# Designing a Minibinder for a Cupin Barrel

A protein surface that mixes lysines and polar groups with hydrophobic side chains poses a chemical problem. Covering the hydrophobic parts releases ordered water, but covering a charged or polar group carries a cost unless the binder supplies a partner for it. Our target, a Cupin 2 conserved barrel domain-containing protein from Hymenobacteraceae, presents such a surface across its strands and loops.

Target sequence: MKMNIPEQLEFKDDKPATLQLKNTDKQHTIVIGLKKGQILKKHFSATPALLIVLKGLIAFEMEGTTTQVAALNTFDIPPTIPHEVTGVEESIFLLIKDKA

Starting binder sequence: KESEISEDELEELIKDVEIFIKILKRAKKKGKVNKKELLEAAEIYVEGLAQFFPDDSDELLEELMKIAKEFIEKLEKEEEEQ

This is the structural model for those sequences.
Amino acid sequence: MKMNIPEQLEFKDDKPATLQLKNTDKQHTIVIGLKKGQILKKHFSATPALLIVLKGLIAFEMEGTTTQVAALNTFDIPPTIPHEVTGVEESIFLLIKDKA
Amino acid sequence: KESEISEDELEELIKDVEIFIKILKRAKKKGKVNKKELLEAAEIYVEGLAQFFPDDSDELLEELMKIAKEFIEKLEKEEEEQ
Repeated sequence: MKMNIPEQLEFKDDKPATLQLKNTDKQHTIVIGLKKGQILKKHFSATPALLIVLKGLIAFEMEGTTTQVAALNTFDIPPTIPHEVTGVEESIFLLIKDKA
Repeated sequence: KESEISEDELEELIKDVEIFIKILKRAKKKGKVNKKELLEAAEIYVEGLAQFFPDDSDELLEELMKIAKEFIEKLEKEEEEQ
């Protein structure tokens, strides 16, 4: 079934927008939307994840280093290492998490 | 008040928390982390899981933290028996 992410993703003033896109035995895919300046607060996963930016520009902070990730770019997120994501501008990205 | 998280999603999150705590316990037994570091990591992990469900995040955080604390206590009792 076709899904239009911008239509389904509800941006909020007080917290990141989230949309559960796909959840299988092997993988969990979540869409995150950030308004400019919004933060997906420091967190980590027990498993590796792949971040893919669909729109905008985010700042990815991990282990004291900040990497900007623009639309159509990706970032490999190692397991167990805390990280934080800030919307440098209004942004939409995927988190594709492996399952244990 | 009804949660937006499904019962299946909640069960999956609970399993994820338990798996993660087992990983931390192995690291603690090997001397790679201490108890304070284990507790801090568990809190960050649980808080991180809850923020992906922001409409329910406070209630979900409380439930997952309760489960994590109970599971940590269970594992500590097993450690004391060694």

The binder is an 82-residue helical minibinder that initially has no reliably predicted position on the target. Each variant is built on the running best, at first this starting design, and compared with it. All structures, and all judgments of whether binding rises, falls or holds, are computed rather than measured.

## Glu12Gln/Phe20Tyr/Ala41Tyr

The Glu12Gln/Phe20Tyr/Ala41Tyr variant's affinity is estimated to be close to that of the running best. The mutations remove a charge and add a hydroxyl in helix 1, and place a large ring in helix 2. Neither design docks convincingly, so there are no contacts to compare. The starting design stays.

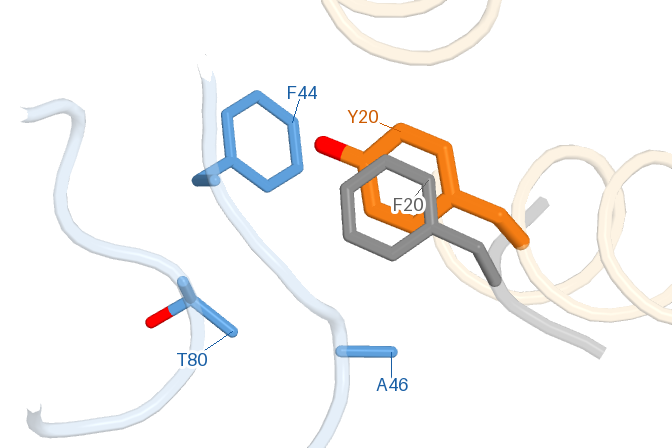
Binder Phe20Tyr with target Phe44, Ala46 and Thr80, showing the old side chain in gray, the new in orange and target residues in blue. In every panel, a dashed line is a polar contact in that particular model; the text goes by what most predictions agree on, which may be fewer bonds.

## Tyr45Glu/Gly48Ser/Phe53Met

The Tyr45Glu/Gly48Ser/Phe53Met substitutions are predicted to reduce affinity. Helix 2 becomes more polar, and both it and the following loop lose an aromatic ring. With the binder's placement still uncertain, contacts cannot explain the decline.

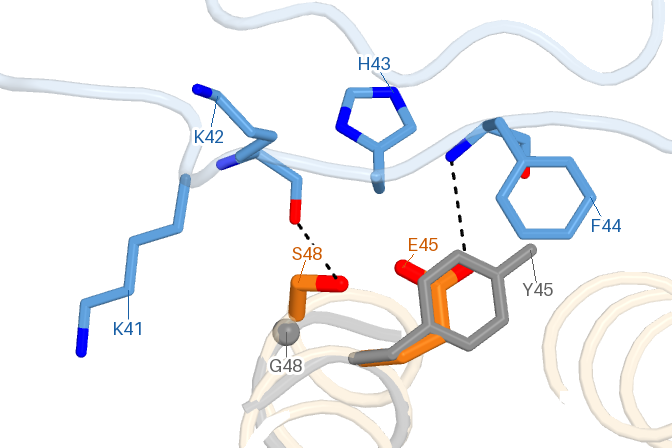
Tyr45Glu and Gly48Ser with target Lys41, Lys42, His43 and Phe44, the old binder overlaid on the new pose.

## Glu9His/Ile44Arg/Phe52Gln

The Glu9His/Ile44Arg/Phe52Gln variant is modelled as a weaker binder than the running best. Helix 1 loses an acid, and two hydrophobic residues of helix 2 become charged or polar. This may remove surface useful for burial, but no dependable complex is available to check that idea.

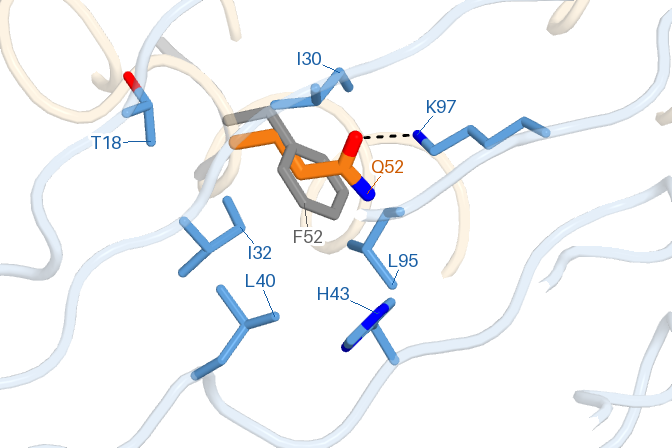
Phe52Gln with target residues including Ile30, Leu40, His43, Leu95 and Lys97.

## Glu9Gln/Tyr45Val/Asp55Leu

With Glu9Gln/Tyr45Val/Asp55Leu, computed binding comes out weaker than for the running best. Acids disappear from helix 1 and the loop after helix 2, while a β-branched side chain replaces a ring in helix 2. Docking remains unresolved and offers no explanation. We keep the starting design.

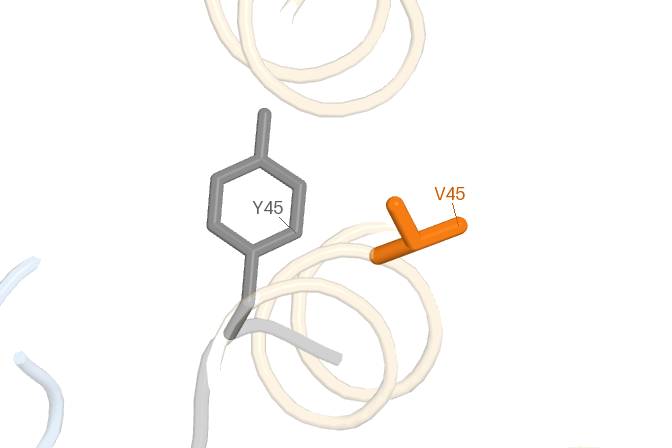
Tyr45Val, the old binder overlaid on the new pose, with no target residue near enough to show.

## Ala27Met/Ile44Leu/Gln51Asn

With Ala27Met/Ile44Leu/Gln51Asn, the binder is expected to bind far more tightly. A defined complex now emerges. In helix 2, Leu44 nestles against target Lys42, His43, Phe44 and Pro82, and its main chain hydrogen-bonds to that of target Phe44. Binder Asn51 lies against target Leu40 and hydrogen-bonds to target His43. Met27, in helix 1, makes no lasting contact.

Leucine branches farther from the backbone than isoleucine and favors helices, while asparagine holds its amide on a shorter tether than glutamine. Either could improve the fit to this stretch of target, though the variant cannot separate their contributions. All three mutations enter the running best.

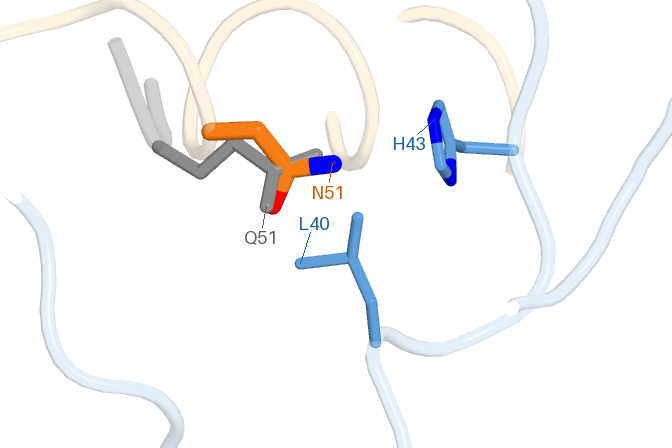
Gln51Asn with target Leu40 and His43, the old binder overlaid on the new pose.

## Glu12Asp/Ala41Met

For Glu12Asp/Ala41Met, the predicted effect on binding is unfavorable. Binder Glu12 hydrogen-bonds to target Asn23 and His28 and forms a salt bridge with target Lys99. Asp12 keeps none of these, plausibly because it is one methylene shorter. Binder Met41 covers target Phe44 more fully than alanine does, but binder Phe52 loses its backbone hydrogen bond to target Gln20. Neither mutation is retained.

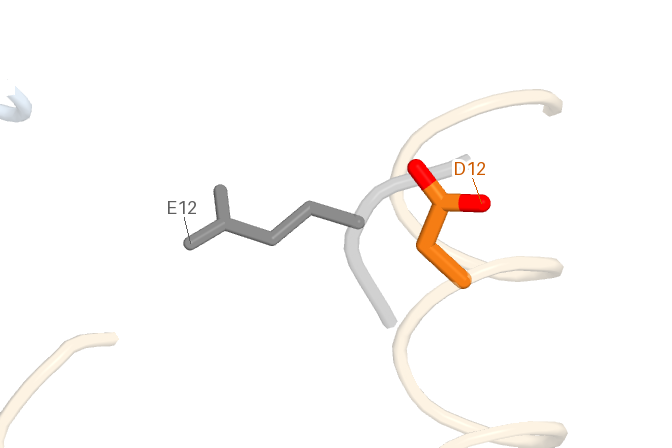
Glu12Asp, the old binder overlaid on the new pose, with no target residue in range.

## Ala50Met/Pro54Glu/Glu63Phe

The Ala50Met/Pro54Glu/Glu63Phe variant's affinity is estimated to be higher than that of the running best. In the binder's loop, Glu54 rests against target Gln20, which proline only grazes, and nearby Asp56 gains a salt bridge to target Lys15. Positions 50 and 63, in helices 2 and 3, engage the target neither before nor after. Removing proline may let the loop settle, although the other mutations could act through the fold. All three are carried forward.

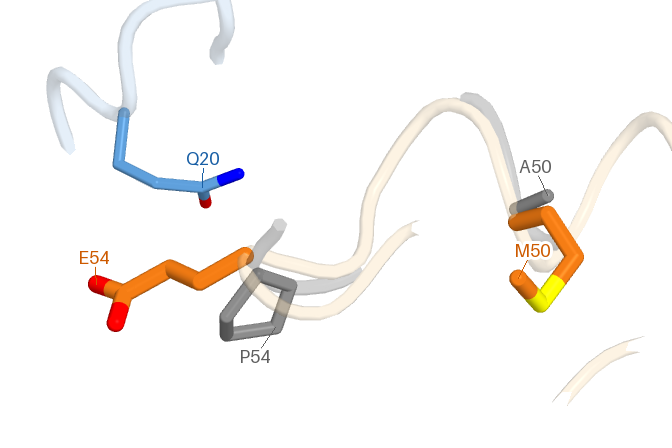
Pro54Glu and Ala50Met with target Gln20.

## Glu4Gly/Glu43Ala/Tyr45Phe

The Glu4Gly/Glu43Ala/Tyr45Phe substitutions are predicted to reduce affinity sharply. Binder Tyr45 lies against target Phe44 and Ala46 in the running best, whereas neither glutamate has a regular target partner. The variant loses its defined docking altogether, so we cannot tell whether the missing hydroxyl or the missing acids are responsible.

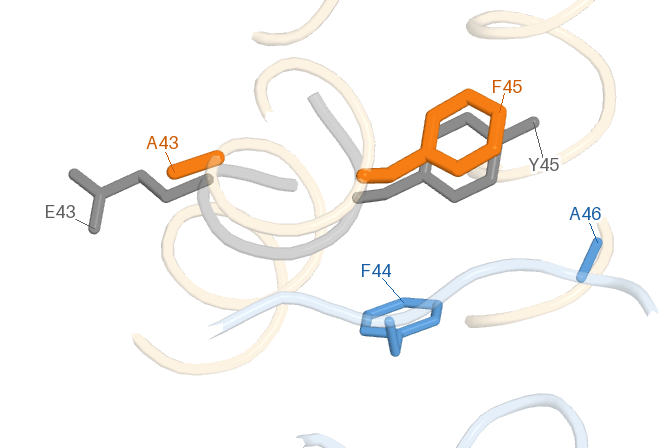
Tyr45Phe and Glu43Ala with target Phe44 and Ala46, the variant overlaid on the earlier design's pose.

## Glu12Gln/Phe52Asp/Phe53Asn

The Glu12Gln/Phe52Asp/Phe53Asn variant is modelled as a weaker binder than the running best. Neutral Gln12 gives up the salt bridge to target Lys99. Binder Phe52 sits against target His28, Ile30, Leu95 and Lys97. Asp52 still reaches His28 and gains a salt bridge to Lys97, but loses Ile30, Leu95 and the backbone hydrogen bond to target Gln20. Binder position 53 skims Gln20 either way. The new ion pair apparently cannot repay the combined losses.

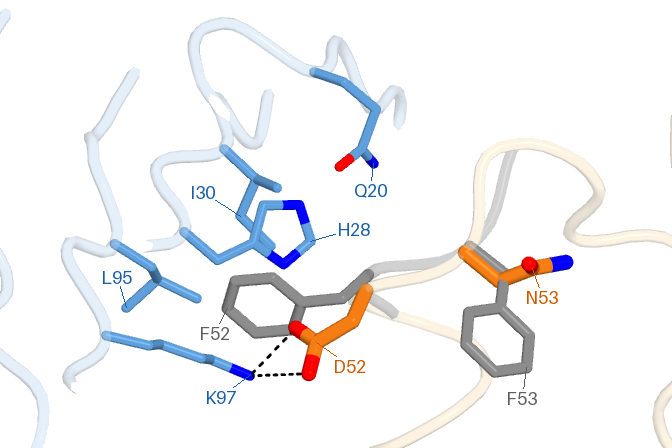
Phe52Asp and Phe53Asn with target Gln20, His28, Ile30, Leu95 and Lys97.

## Ala41Met/Tyr45Phe

With Ala41Met/Tyr45Phe, computed binding comes out much stronger than for the running best. Binder Phe45 keeps target Phe44 but leaves Ala46, and Met41, like alanine, only brushes target Phe44. Farther away, binder Glu12 switches its salt bridge from target Lys99 to Lys97 and settles against target His28 with a hydrogen bond. Binder Ile23 loses contact with target Ala46, and binder Glu47 no longer leans on target Lys41.

A more hydrophobic helix 2 may seat the binder differently, but local contacts hardly explain so large a gain. Each mutation has already appeared in a variant that fared worse, which shows why a group's outcome cannot be assigned to each member. Both join the running best.

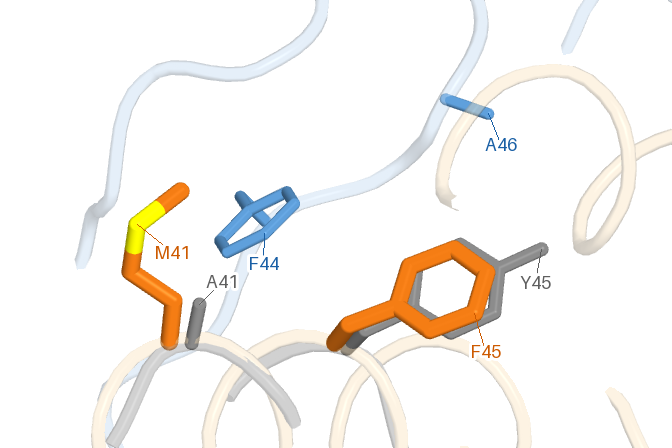
Tyr45Phe and Ala41Met with target Phe44 and Ala46.

## Phe20Ala/Arg26Lys/Asp56Pro

With Phe20Ala/Arg26Lys/Asp56Pro, the binder is expected to bind far less tightly. It no longer has a trustworthy placement. The mutations remove binder Phe20's ring from target Phe44 and binder Asp56's charge from target Lys15, while Arg26 has no target partner to lose. Proline also restricts the loop backbone. Any of these changes could contribute.

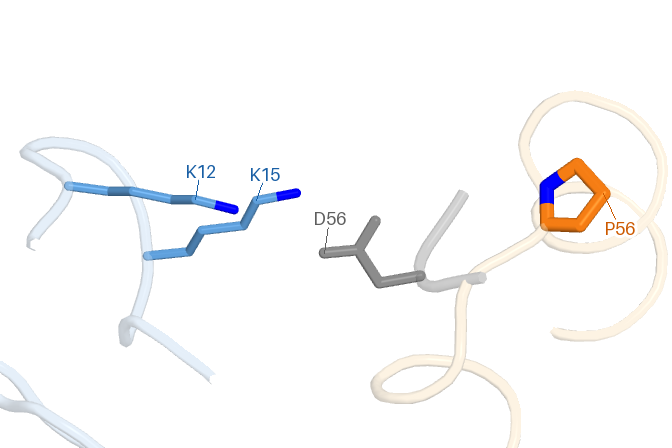
Asp56Pro with target Lys12 and Lys15, the variant overlaid on the earlier design's pose.

## Lys25Val/Glu76Ala/Glu80Ala

For Lys25Val/Glu76Ala/Glu80Ala, the predicted effect is strongly unfavorable. None of these positions, in helices 1 and 3, holds the target before or after. Even so, binder Glu12 trades target Lys97 for Lys99 and no longer rests on His28, while binder Asp16 leaves target Ala46. Binder Phe45 and Glu54 gain contact with target Ala46 and Gln20, respectively. The effect seems indirect, perhaps through valine's poor helix propensity or the altered surface charge.

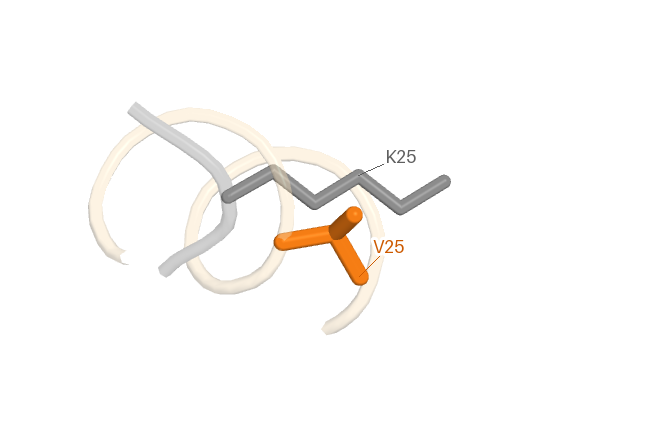
Lys25Val, with no target residue near enough to show.

## Ile19Val/Phe53Val

The Ile19Val/Phe53Val variant's affinity is estimated to be far lower than that of the running best. In helix 1, Ile19 reaches target Ala46, but the smaller valine does not. Binder position 53 remains at the fringe of target Gln20, which binder Glu54 now contacts. Binder Glu12 loses its hold on target His28 and Lys97, suggesting that trimming these side chains disturbs the wider interface.

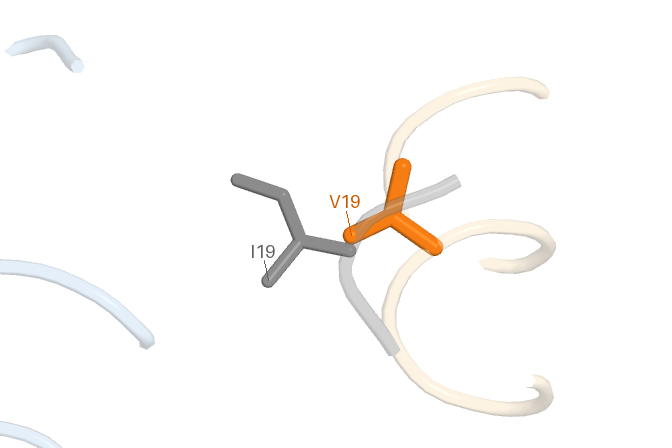
Ile19Val, the old binder overlaid on the new pose, with no target residue in range.

## Lys15Glu/Glu18Lys/Phe53Val

The Lys15Glu/Glu18Lys/Phe53Val substitutions are predicted to reduce affinity greatly. Reversing the charge of binder Lys15 ends its faint contact with target Ala100, and position 18 stays unengaged. The binder shifts, with Val53 forming a backbone hydrogen bond to target Lys15. Binder Phe20, Met41 and Asn51 gain contacts with target Ala46, Phe44 and the Lys41 backbone, respectively. These apparently fail to compensate as binder Glu12 again loses target His28 and Lys97.

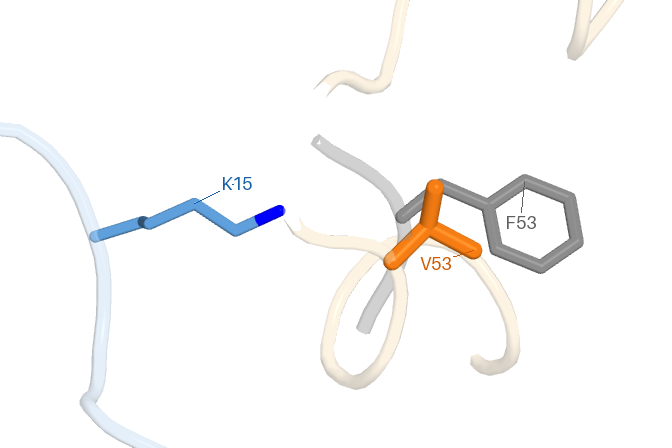
Phe53Val with target Lys15, the old binder overlaid on the new pose.

## Phe20Ala/Phe53Val/Leu61Glu

The Phe20Ala/Phe53Val/Leu61Glu variant is modelled as about equal to the running best in binding. Binder Ala20 gives up target Phe44 and just skims Ala46, Val53 makes a backbone hydrogen bond to target Lys15, and position 61 in helix 3 stays clear of the target. In a shifted complex, binder Glu12 exchanges target His28 and Lys97 for a hydrogen bond to Asn23, while binder Ile23 and Met27 reach target Ala46 and Thr80, respectively.

The new arrangement may offset the losses, so neither Phe20 nor the Glu12 pairing appears indispensable. The running best is unchanged.

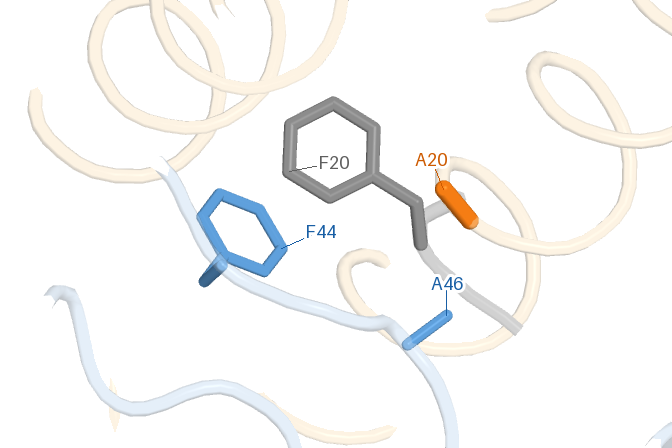
Phe20Ala with target Phe44 and Ala46.

## Ile23Val/Lys30Gln/Glu76Ala

With Ile23Val/Lys30Gln/Glu76Ala, computed binding comes out level with the running best. Shortening binder Ile23 loosens its contact with target Thr80, and positions 30 and 76 remain outside the interface. Binder Glu54 gains contact with target Gln20, and binder Asp56 a salt bridge to target Lys12. Glu76Ala is tolerated here, making it an unlikely sole cause of the decline with Lys25Val/Glu76Ala/Glu80Ala. Nothing is carried forward.

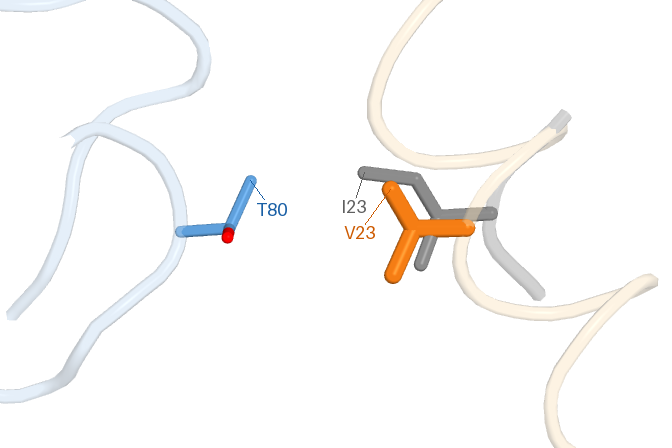
Ile23Val with target Thr80.

## Ile19Val/Lys28Glu/Phe71His

With Ile19Val/Lys28Glu/Phe71His, the binder is expected to bind much less tightly. Its docking becomes uncertain. Of the original binder residues, only Ile19 contacts the target, at Ala46. Both variants containing Val19 fare badly, consistent with a need for isoleucine's reach, but the charge reversal in helix 1 or the more polar ring in helix 3 could also unsettle the fold.

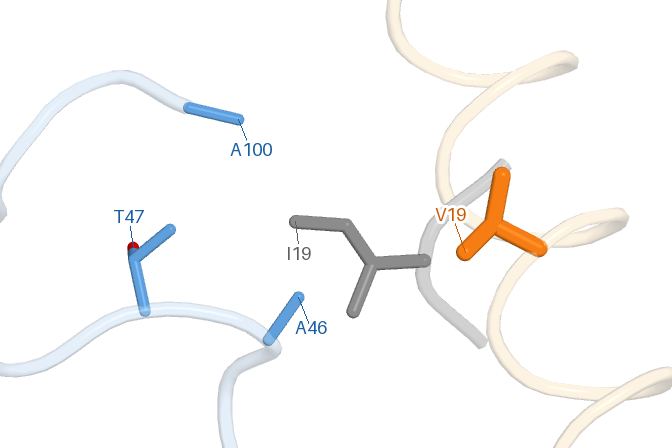
Ile19Val with target Ala46, Thr47 and Ala100, the variant overlaid on the earlier design's pose.

## Phe53Val/Lys66Arg

For Phe53Val/Lys66Arg, the predicted effect is unfavorable. Binder position 53 still only grazes target Gln20, and the conservative change in helix 3 makes no contact. Binder Ile23 and Phe45 gain target Ala46, and Phe45 also target Ser45, but binder Glu12 loses target His28 and Lys97. That loss accompanies every Phe53Val variant, including the neutral one, so Phe53 may help position the binder while contributing little direct contact.

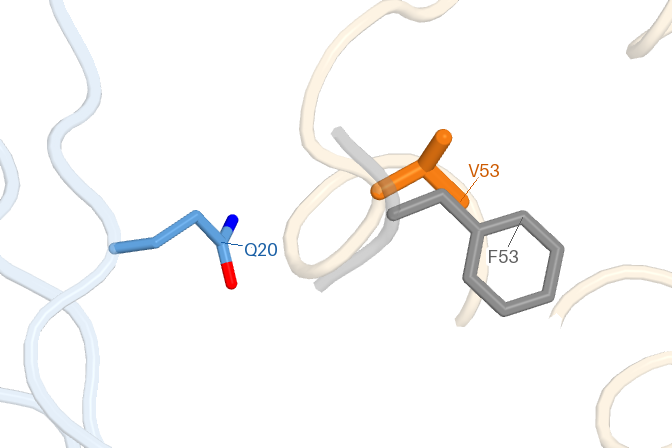
Phe53Val with target Gln20.

## What the target asks of a binder

The best design overall is the one reached with Ala41Met/Tyr45Phe. It carries Ala27Met/Ala41Met/Ile44Leu/Tyr45Phe/Ala50Met/Gln51Asn/Pro54Glu/Glu63Phe, has a confidently modelled interface and is predicted to bind far better than the starting design.

Final binder sequence: KESEISEDELEELIKDVEIFIKILKRMKKKGKVNKKELLEMAELFVEGLMNFFEDDSDELLEFLMKIAKEFIEKLEKEEEEQ

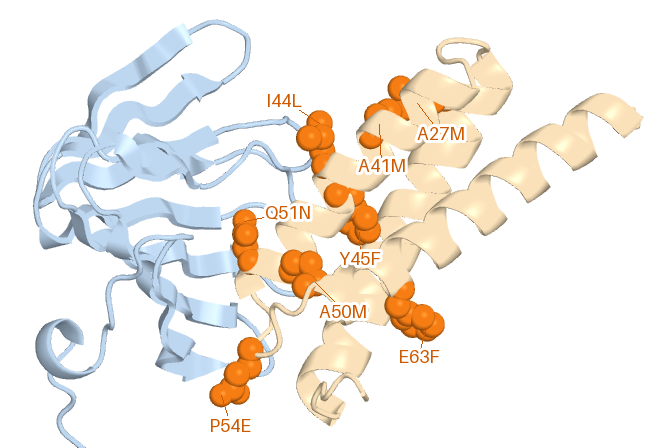
The final complex, with the target in pale blue, the binder in pale orange and side chains that differ from the start as orange spheres.

The predictions favor hydrophobic side chains along the target's loops. Binder Leu44 lies against target Lys42, His43, Phe44 and Pro82, adding a main-chain hydrogen bond. Binder Phe45 and Phe20 also cover target Phe44, and binder Ile19 meets target Ala46. Binder Ile23, at target Thr80, appears more forgiving. On the strands, a large hydrophobic ring at binder position 52 suits target His28, Ile30, Leu95 and Lys97.

Around these patches, the predictions favor polar groups with the right charge and reach. Binder Glu12 hydrogen-bonds to target His28 and joins binder Asp16 in pairing with target Lys97. Binder Glu47 and Asp56 pair with target Lys41 and Lys15, respectively, and the short amide of binder Asn51 hydrogen-bonds to target His43.

Since the mutations come in groups, the cautions are inferences. The predictions argue against shortening or neutralizing binder Glu12, making position 52 polar, trimming Ile19 or placing proline at position 56, and they mostly favor keeping Phe53. They also warn against treating residues outside the interface as free to change, because these may hold the binding side chains in place.